# Side-chain replacements in a minibinder against a DUF736 protein

The target is a bacterial DUF736 domain-containing protein, possibly a single domain of it. The site is a stretch of β-strands and their flanking loops, and the binder is a helical miniprotein of 72 residues.

Target sequence: MQPNIFKPTDEGYKGRIRLFGIDEIVTLVPAEPSDADKAPDFRVLLDDEHGPRVGAAWKDVGERAGDYVSLEIESPLFAGQTLRAHLFRTDDEGSAFRLSVSRHRVREDRT

Starting binder: NPPSPEALFKMMGYYLAMADMILEAVEKDIVDFKTLIRLLKIVQEAEEAGRLEAWERAFEEFKRVIEEAKKQ

In silico complex, binder last:
């Protein structure tokens, strides 16, 4: 599996996070329905759809850049540290998404 | 030959700076999709090279692409 690339699945996404000192496979599956404001669209699971939940993700959109995914992971290797990242499309077809880590959020209007 | 700890630290710094700039460019509508793909490819090529000098060149090209996009 190519490092830091996510592929769409029937239900969400699956990919490999390869960051300095981390090399983990994660699977995004639909979150449970919720009325809560800013509820996540996906649960982030370690390894596969049967794995423990390690984070959450949200569908997002840039007006010029198009659709992307915002991702937050509480890494099991870092005892409660939050990894923030985004999945950006690498083609018009949405066949692959590249993971891009972020240290902070610039935009605050997601729900 | 693995990179030195100093080189790894610097390469991580370049990666994080460029990733922050991508997010800002997307959220502030600085770049269109074509330019986003170009920025992502610059990062990918530096990662594949795995050497500090490749990251240094990538960062300079990355800044030029961002500055060019801001003038549109």
């Amino acid at each position: 599996m190519q490092p830091n690339i996510f592929k769409p699945t029937d239900e969400g996404y699956k990919g490999r996070i390869r960051l300095f000192g981390i090399d983990e496979i994660v699977t995004l599956v639909p979150a449970e329905p919720s009325d809560a404001d800013k509820a996540p669209d996906f649960r982030v699971l370690l390894d596969d759809e049967h794995g423990p939940r390690v984070g959450a993700a949200w569908k997002d959109v840039g007006e010029r850049a198009g659709d992307y995914v915002s991702l937050e992971i509480e890494s099991p290797l870092f005892a409660g540290q939050t990894l923030r990242a985004h999945l950006f499309r690498t083609d018009d077809e949405g066949s692959a998404f590249r993971l891009s880590v972020s240290r902070h959020r610039v935009r605050e209007d997601r729900t | 030959n693995p990179p030195s700890p100093e080189a790894l630290f610097k390469m991580m710094g370049y990666y994080l700076a460029m990733a922050d700039m991508i997010l800002e460019a997307v959220e502030k509508d600085i770049v269109d999709f074509k330019t986003l793909i170009r920025l992502l490819k610059i990062v990918q090529e530096a990662e594949e090279a795995g050497r500090l000098e490749a990251w240094e060149r990538a960062f300079e090209e990355f800044k030029r692409v961002i500055e060019e996009a801001k003038k549109q």

The binder's first helix runs from target L19, F20 and V101, past R103, toward A65, Y68 and F88. A binder loop then meets target E63 and R64, and the second helix lies against target residues F88 to D92 and R98. All structures and binding outcomes here come from computation rather than experiment.

Each design is compared with its parent, the best design up to that point. Replacements are always in the binder.

## V26M

V26M is predicted to bind much more weakly. In the parent, the valine sits on the first helix against target A65, Y68 and F88. With methionine, the binder cannot be placed reliably, so there are no new contacts to inspect. A long, flexible side chain may fit this patch less well than a compact, branched one.

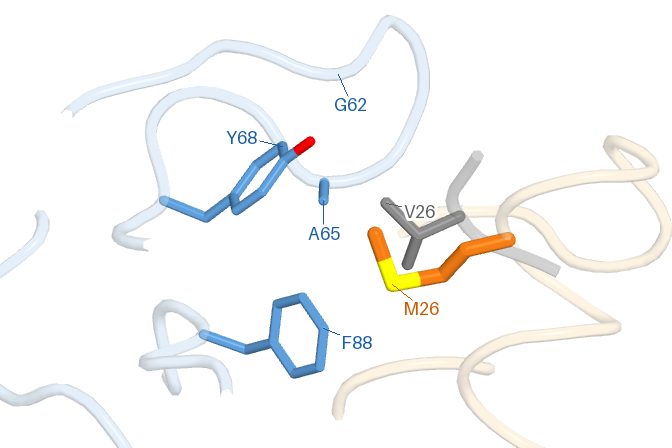
V26M, with the old side chain in gray, the new one in orange, and target G62, A65, Y68 and F88 in blue. The close-ups each come from a single predicted structure, whose polar contacts are dashed; only those that persist from model to model count as bonds in the text.

## V31W

The predicted effect of V31W is negative. This loop valine only brushes target R64 and A65, and tryptophan merely grazes R64. Some contacts form elsewhere, but binder D32 loses its salt bridge to target R64 and binder L36 comes off target F88. The large ring may be shifting its neighbors.

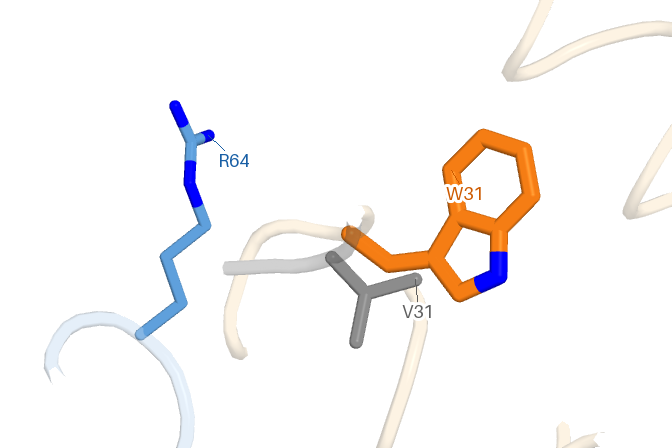
V31W beside target R64.

## D32E

D32E leaves predicted binding about the same. The loop aspartate forms a salt bridge with target R64, whereas the longer glutamate simply rests against it, and binder L23 picks up target V106. That salt bridge appears dispensable here. The parent stays.

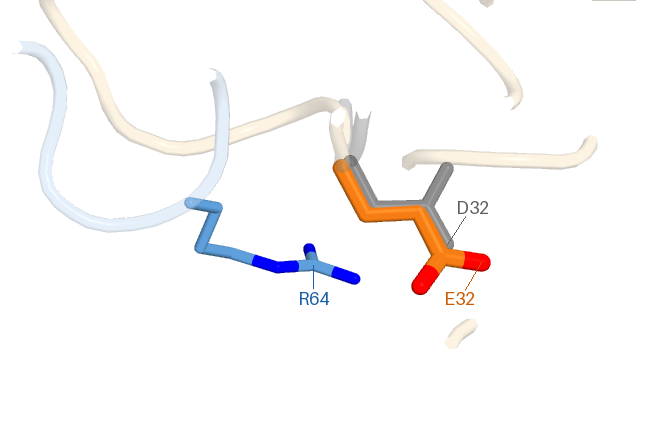
D32E with target R64.

## E27K

Reversing a charge with E27K makes little predicted difference and is not kept. The glutamate, late in the first helix, hydrogen-bonds to the backbone of target V106 and R107 and lies against R107. Lysine only skims target Y68 and V106, which suggests the lost bonds contribute little.

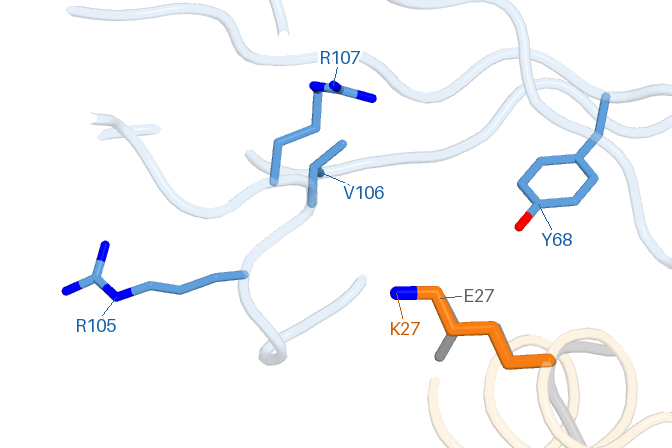
E27K near target Y68, R105, V106 and R107.

## M12W + A17V

M12W + A17V is predicted to bind about as well as the parent, which is retained. Tryptophan covers target F20 as methionine does, and position 17 remains at the fringe of target R103. Binder E27 gains a salt bridge to target R105, while binder Y15 loses target F20. Together, these bulkier first-helix residues bring no net benefit.

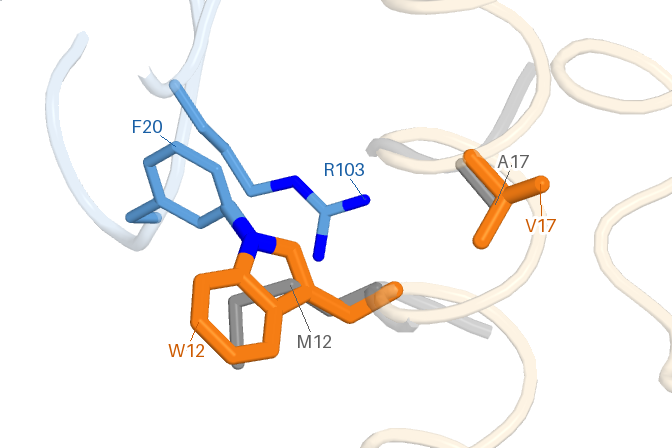
M12W + A17V with target F20 and R103.

## A19S

The predicted effect of A19S is neutral, and alanine stays. Either residue at this first-helix position makes only glancing contact with target S100 and V101, and the added hydroxyl finds no steady partner on the target.

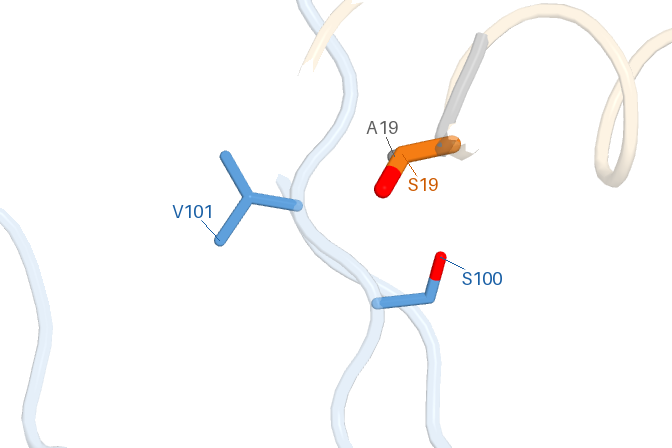
A19S beside target S100 and V101.

## W55Y

W55Y is predicted to bind more tightly and becomes the parent. Position 55 is on the third helix, where neither ring keeps contact with the target. Binder E47 gains a hydrogen bond to target N4. The smaller ring may adjust how the helices sit together, but the contacts do not establish a cause.

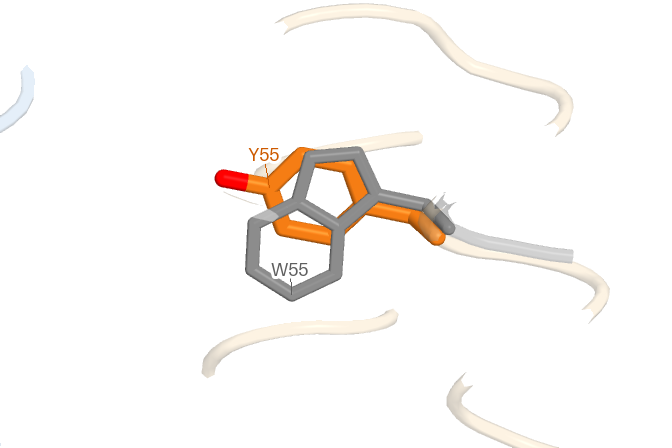
W55Y, with no target residue close enough to be drawn.

## V26F

With V26F, predicted binding is weaker. Phenylalanine keeps the valine's partners, target A65, Y68 and F88, and some new packing appears elsewhere. However, binder L23 trades target H86 for S102, and binder D29 and I30 lose hydrogen bonds to target E63 and R64, respectively. Making room for the ring seems to disturb the adjoining loop.

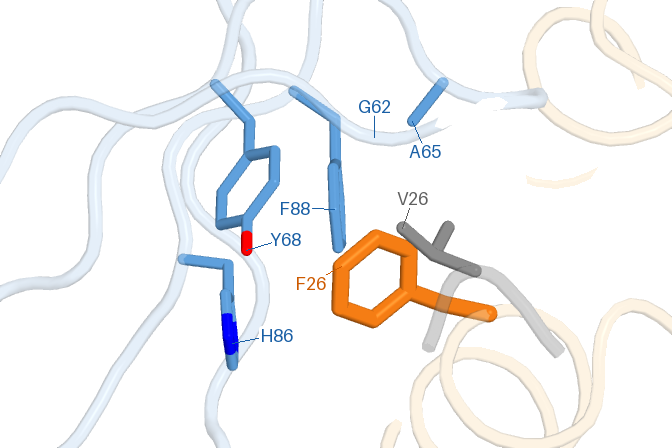
V26F among target G62, A65, Y68, H86 and F88.

## A19S on the W55Y parent

On this parent, A19S again leaves predicted binding essentially unchanged and is not carried forward. Where alanine only brushes target S100 and V101, serine now hydrogen-bonds to the V101 backbone. Meanwhile, the bond from binder E47 to target N4 disappears. A new hydrogen bond need not pay, since its partners must give up bonds to water.

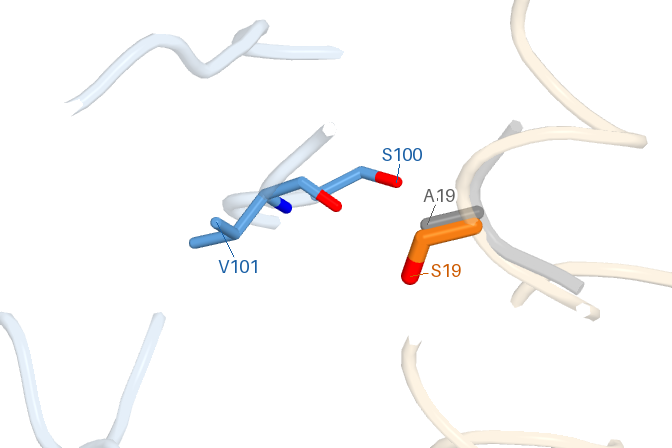
A19S with target S100 and V101.

## L16F

Predicted binding is stronger with L16F, which joins W55Y in the parent. Leucine, on the first helix, lies against target R103. Phenylalanine keeps that contact and also reaches target L19 and V101, so the broader ring probably helps by covering more of this hydrophobic patch.

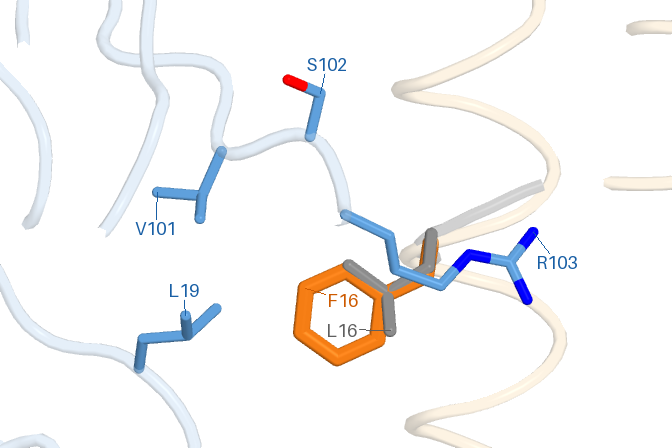
L16F with target L19, V101, S102 and R103.

## L40D

L40D has a strongly negative predicted effect. The leucine, on the second helix, rests on target F88 and R98. Aspartate loses F88 and touches R98 without forming a salt bridge, while binder D32 adds packing against target R64. The likely cost is a charge, partly stripped of water, taking the place of nonpolar cover for an aromatic ring.

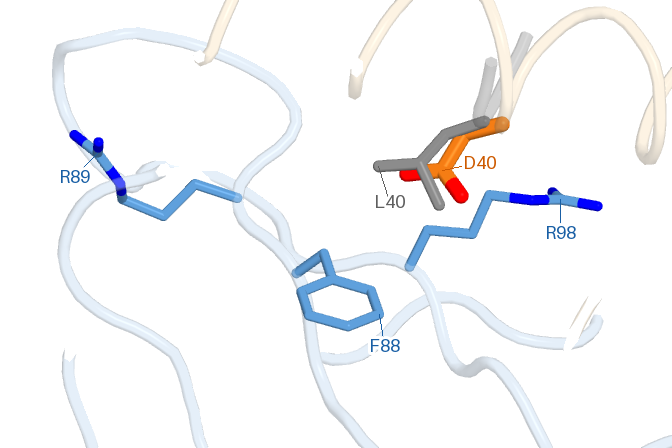
L40D near target F88, R89 and R98.

## L36F

The L36F design is predicted to bind far more weakly. This second-helix position keeps target F88 and adds A65, and other packing appears too. But binder F16 loses target L19, and binder D20 and D29 lose their hydrogen bonds to the backbone of target R103 and E63, respectively. Such scattered losses suggest that the ring shifts the whole binder on the site.

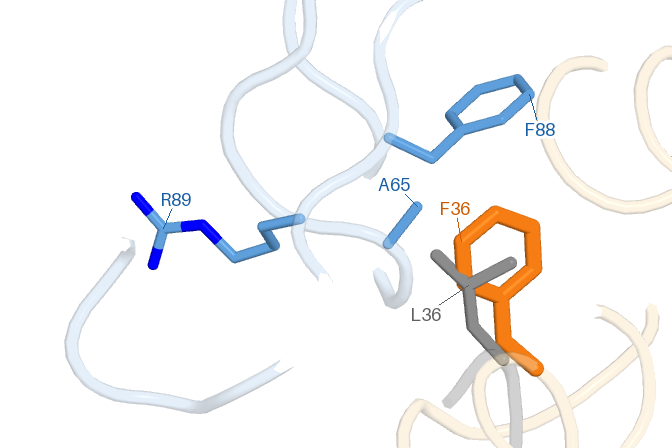
L36F beside target A65, F88 and R89.

## V26S + E47L

Predicted binding is much weaker for V26S + E47L. The pair removes both the valine that fits against target A65, Y68 and F88 and the charge that pairs with target R98. No dependable model of the complex emerges, and either replacement, or both, could be responsible.

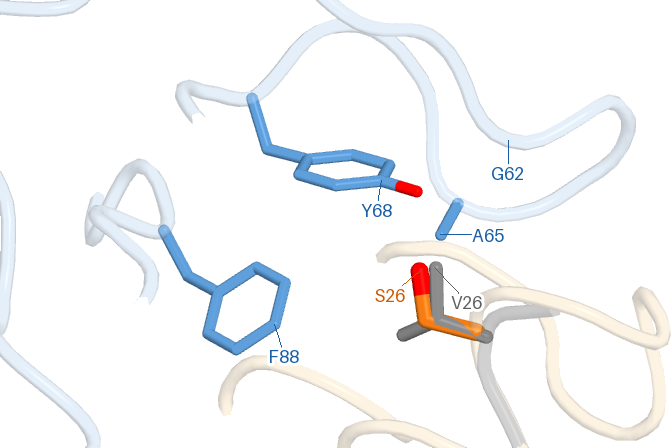
V26S laid onto the parent's pose, with target G62, A65, Y68 and F88.

## I37V

I37V has a positive predicted effect and is carried forward. Both residues pack against target T90 from the second helix. Valine is one carbon smaller and may sit more comfortably against that loop, but the unchanged contacts leave the gain unexplained.

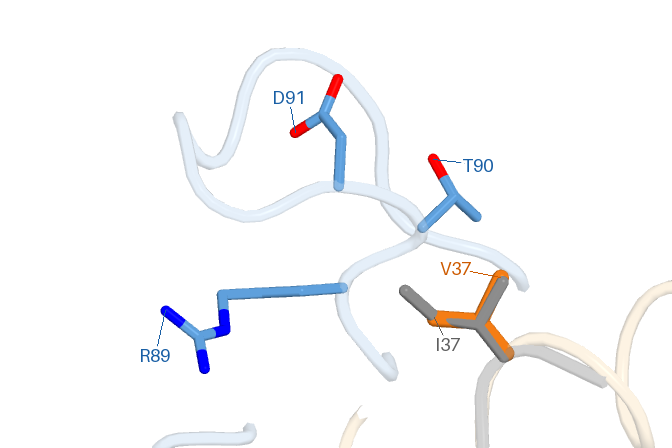
I37V with target R89, T90 and D91.

## M12A + Q44E

Predicted binding hardly moves with M12A + Q44E, so the parent stands. Alanine still touches target F20, although binder L8 no longer does. On the second helix, glutamate keeps the glutamine's packing against target R98 and adds a salt bridge to it. A gain and a loss may cancel, or neither may matter much.

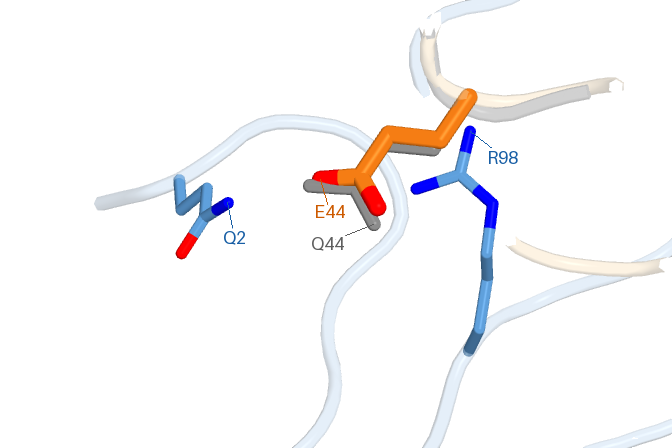
Q44E near target Q2 and R98.

## F33I + E48L

The predicted effect of F33I + E48L is strongly negative. In the parent, binder F33 shares a backbone hydrogen bond with target R64 and lies against target R89, D91 and D92, while binder E48, farther along the second helix, has no regular partner on the target. The new complex is too uncertain to read contacts from. Position 33 is the likelier cause, but the two replacements are not tested separately.

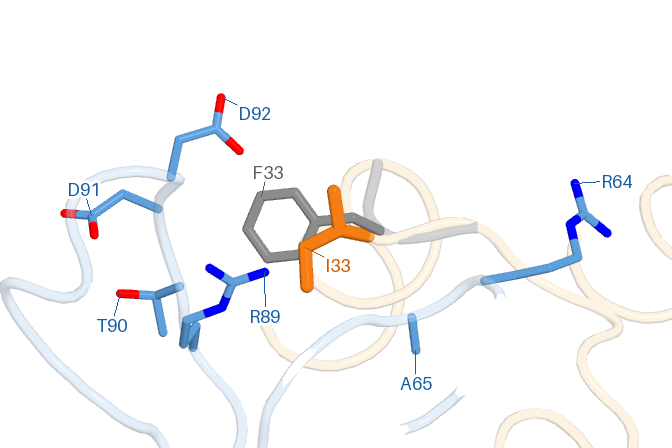
F33I laid onto the parent's pose, with target R64, A65, R89, T90, D91 and D92.

## F9A + A17T

F9A + A17T is predicted to bind more tightly, and both replacements enter the parent. Position 9 has no lasting target contact before or after, and threonine gives up the alanine's marginal contact with target R103. The interface offers no explanation, and neither of these first-helix replacements can be credited alone.

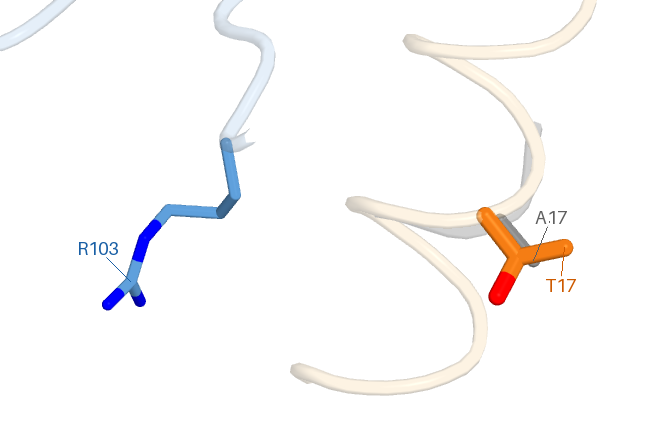
A17T with target R103.

## F33L

F33L is predicted to bind much like the parent and is not kept. At the start of the second helix, leucine preserves the backbone-to-backbone hydrogen bond with target R64 and the packing against target R89 and D92, losing only D91. An aromatic ring does not seem to be required, so if isoleucine is the trouble in F33I + E48L, its branching next to the backbone may be why.

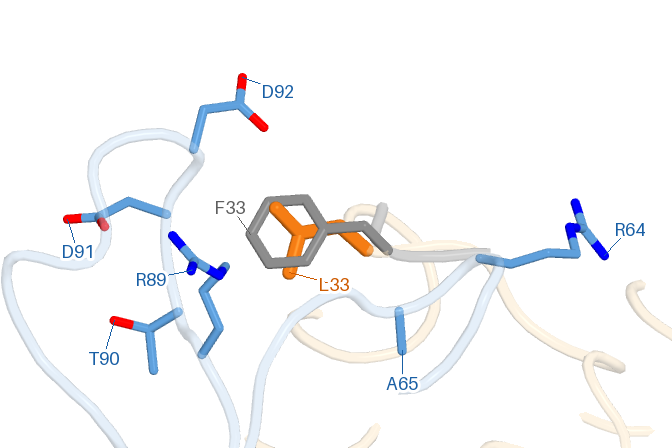
F33L with target R64, A65, R89, T90, D91 and D92.

## The final design: F9A + L16F + A17T + I37V + W55Y

The best design overall carries these five replacements. It is predicted to bind much more tightly than the starting binder, and its interface is modelled with confidence.

Final binder: NPPSPEALAKMMGYYFTMADMILEAVEKDIVDFKTLVRLLKIVQEAEEAGRLEAYERAFEEFKRVIEEAKKQ

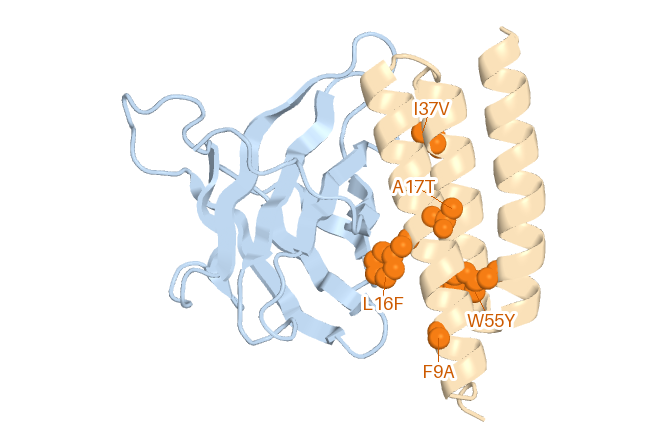
The whole final complex, with the target in pale blue, the binder in pale orange, and the side chains that differ from the start as orange spheres.

## What this target wants from a binder

The predictions favor aliphatic cover for target F88, supplied by binder I22, V26, L36 and L40. Size seems to matter: methionine or phenylalanine at 26 and phenylalanine at 36 all weaken predicted binding, as does a charged aspartate at 40. Nearby, valine is preferred to isoleucine at 37, and position 33 accepts phenylalanine or leucine, with isoleucine suspect. An aromatic ring is favored at 16, which joins binder Y15 over target L19 and V101.

Polar contacts surround this packing. Binder Y15, D20 and D29 hydrogen-bond to the target backbone, the binder backbone at 29, 30 and 33 holds target R64, and binder E47 pairs with target R98. Positions 19, 27 and 32 tolerate the replacements tried, and the designs that add a hydrogen bond at 19 or a salt bridge at 44 show no predicted gain. Away from the interface, the predictions favor tyrosine at 55 and the pair of alanine at 9 and threonine at 17, for reasons the contacts do not reveal. Above all, they argue against extra bulk at 26 and 36, tryptophan at loop position 31, and a negative charge at 40.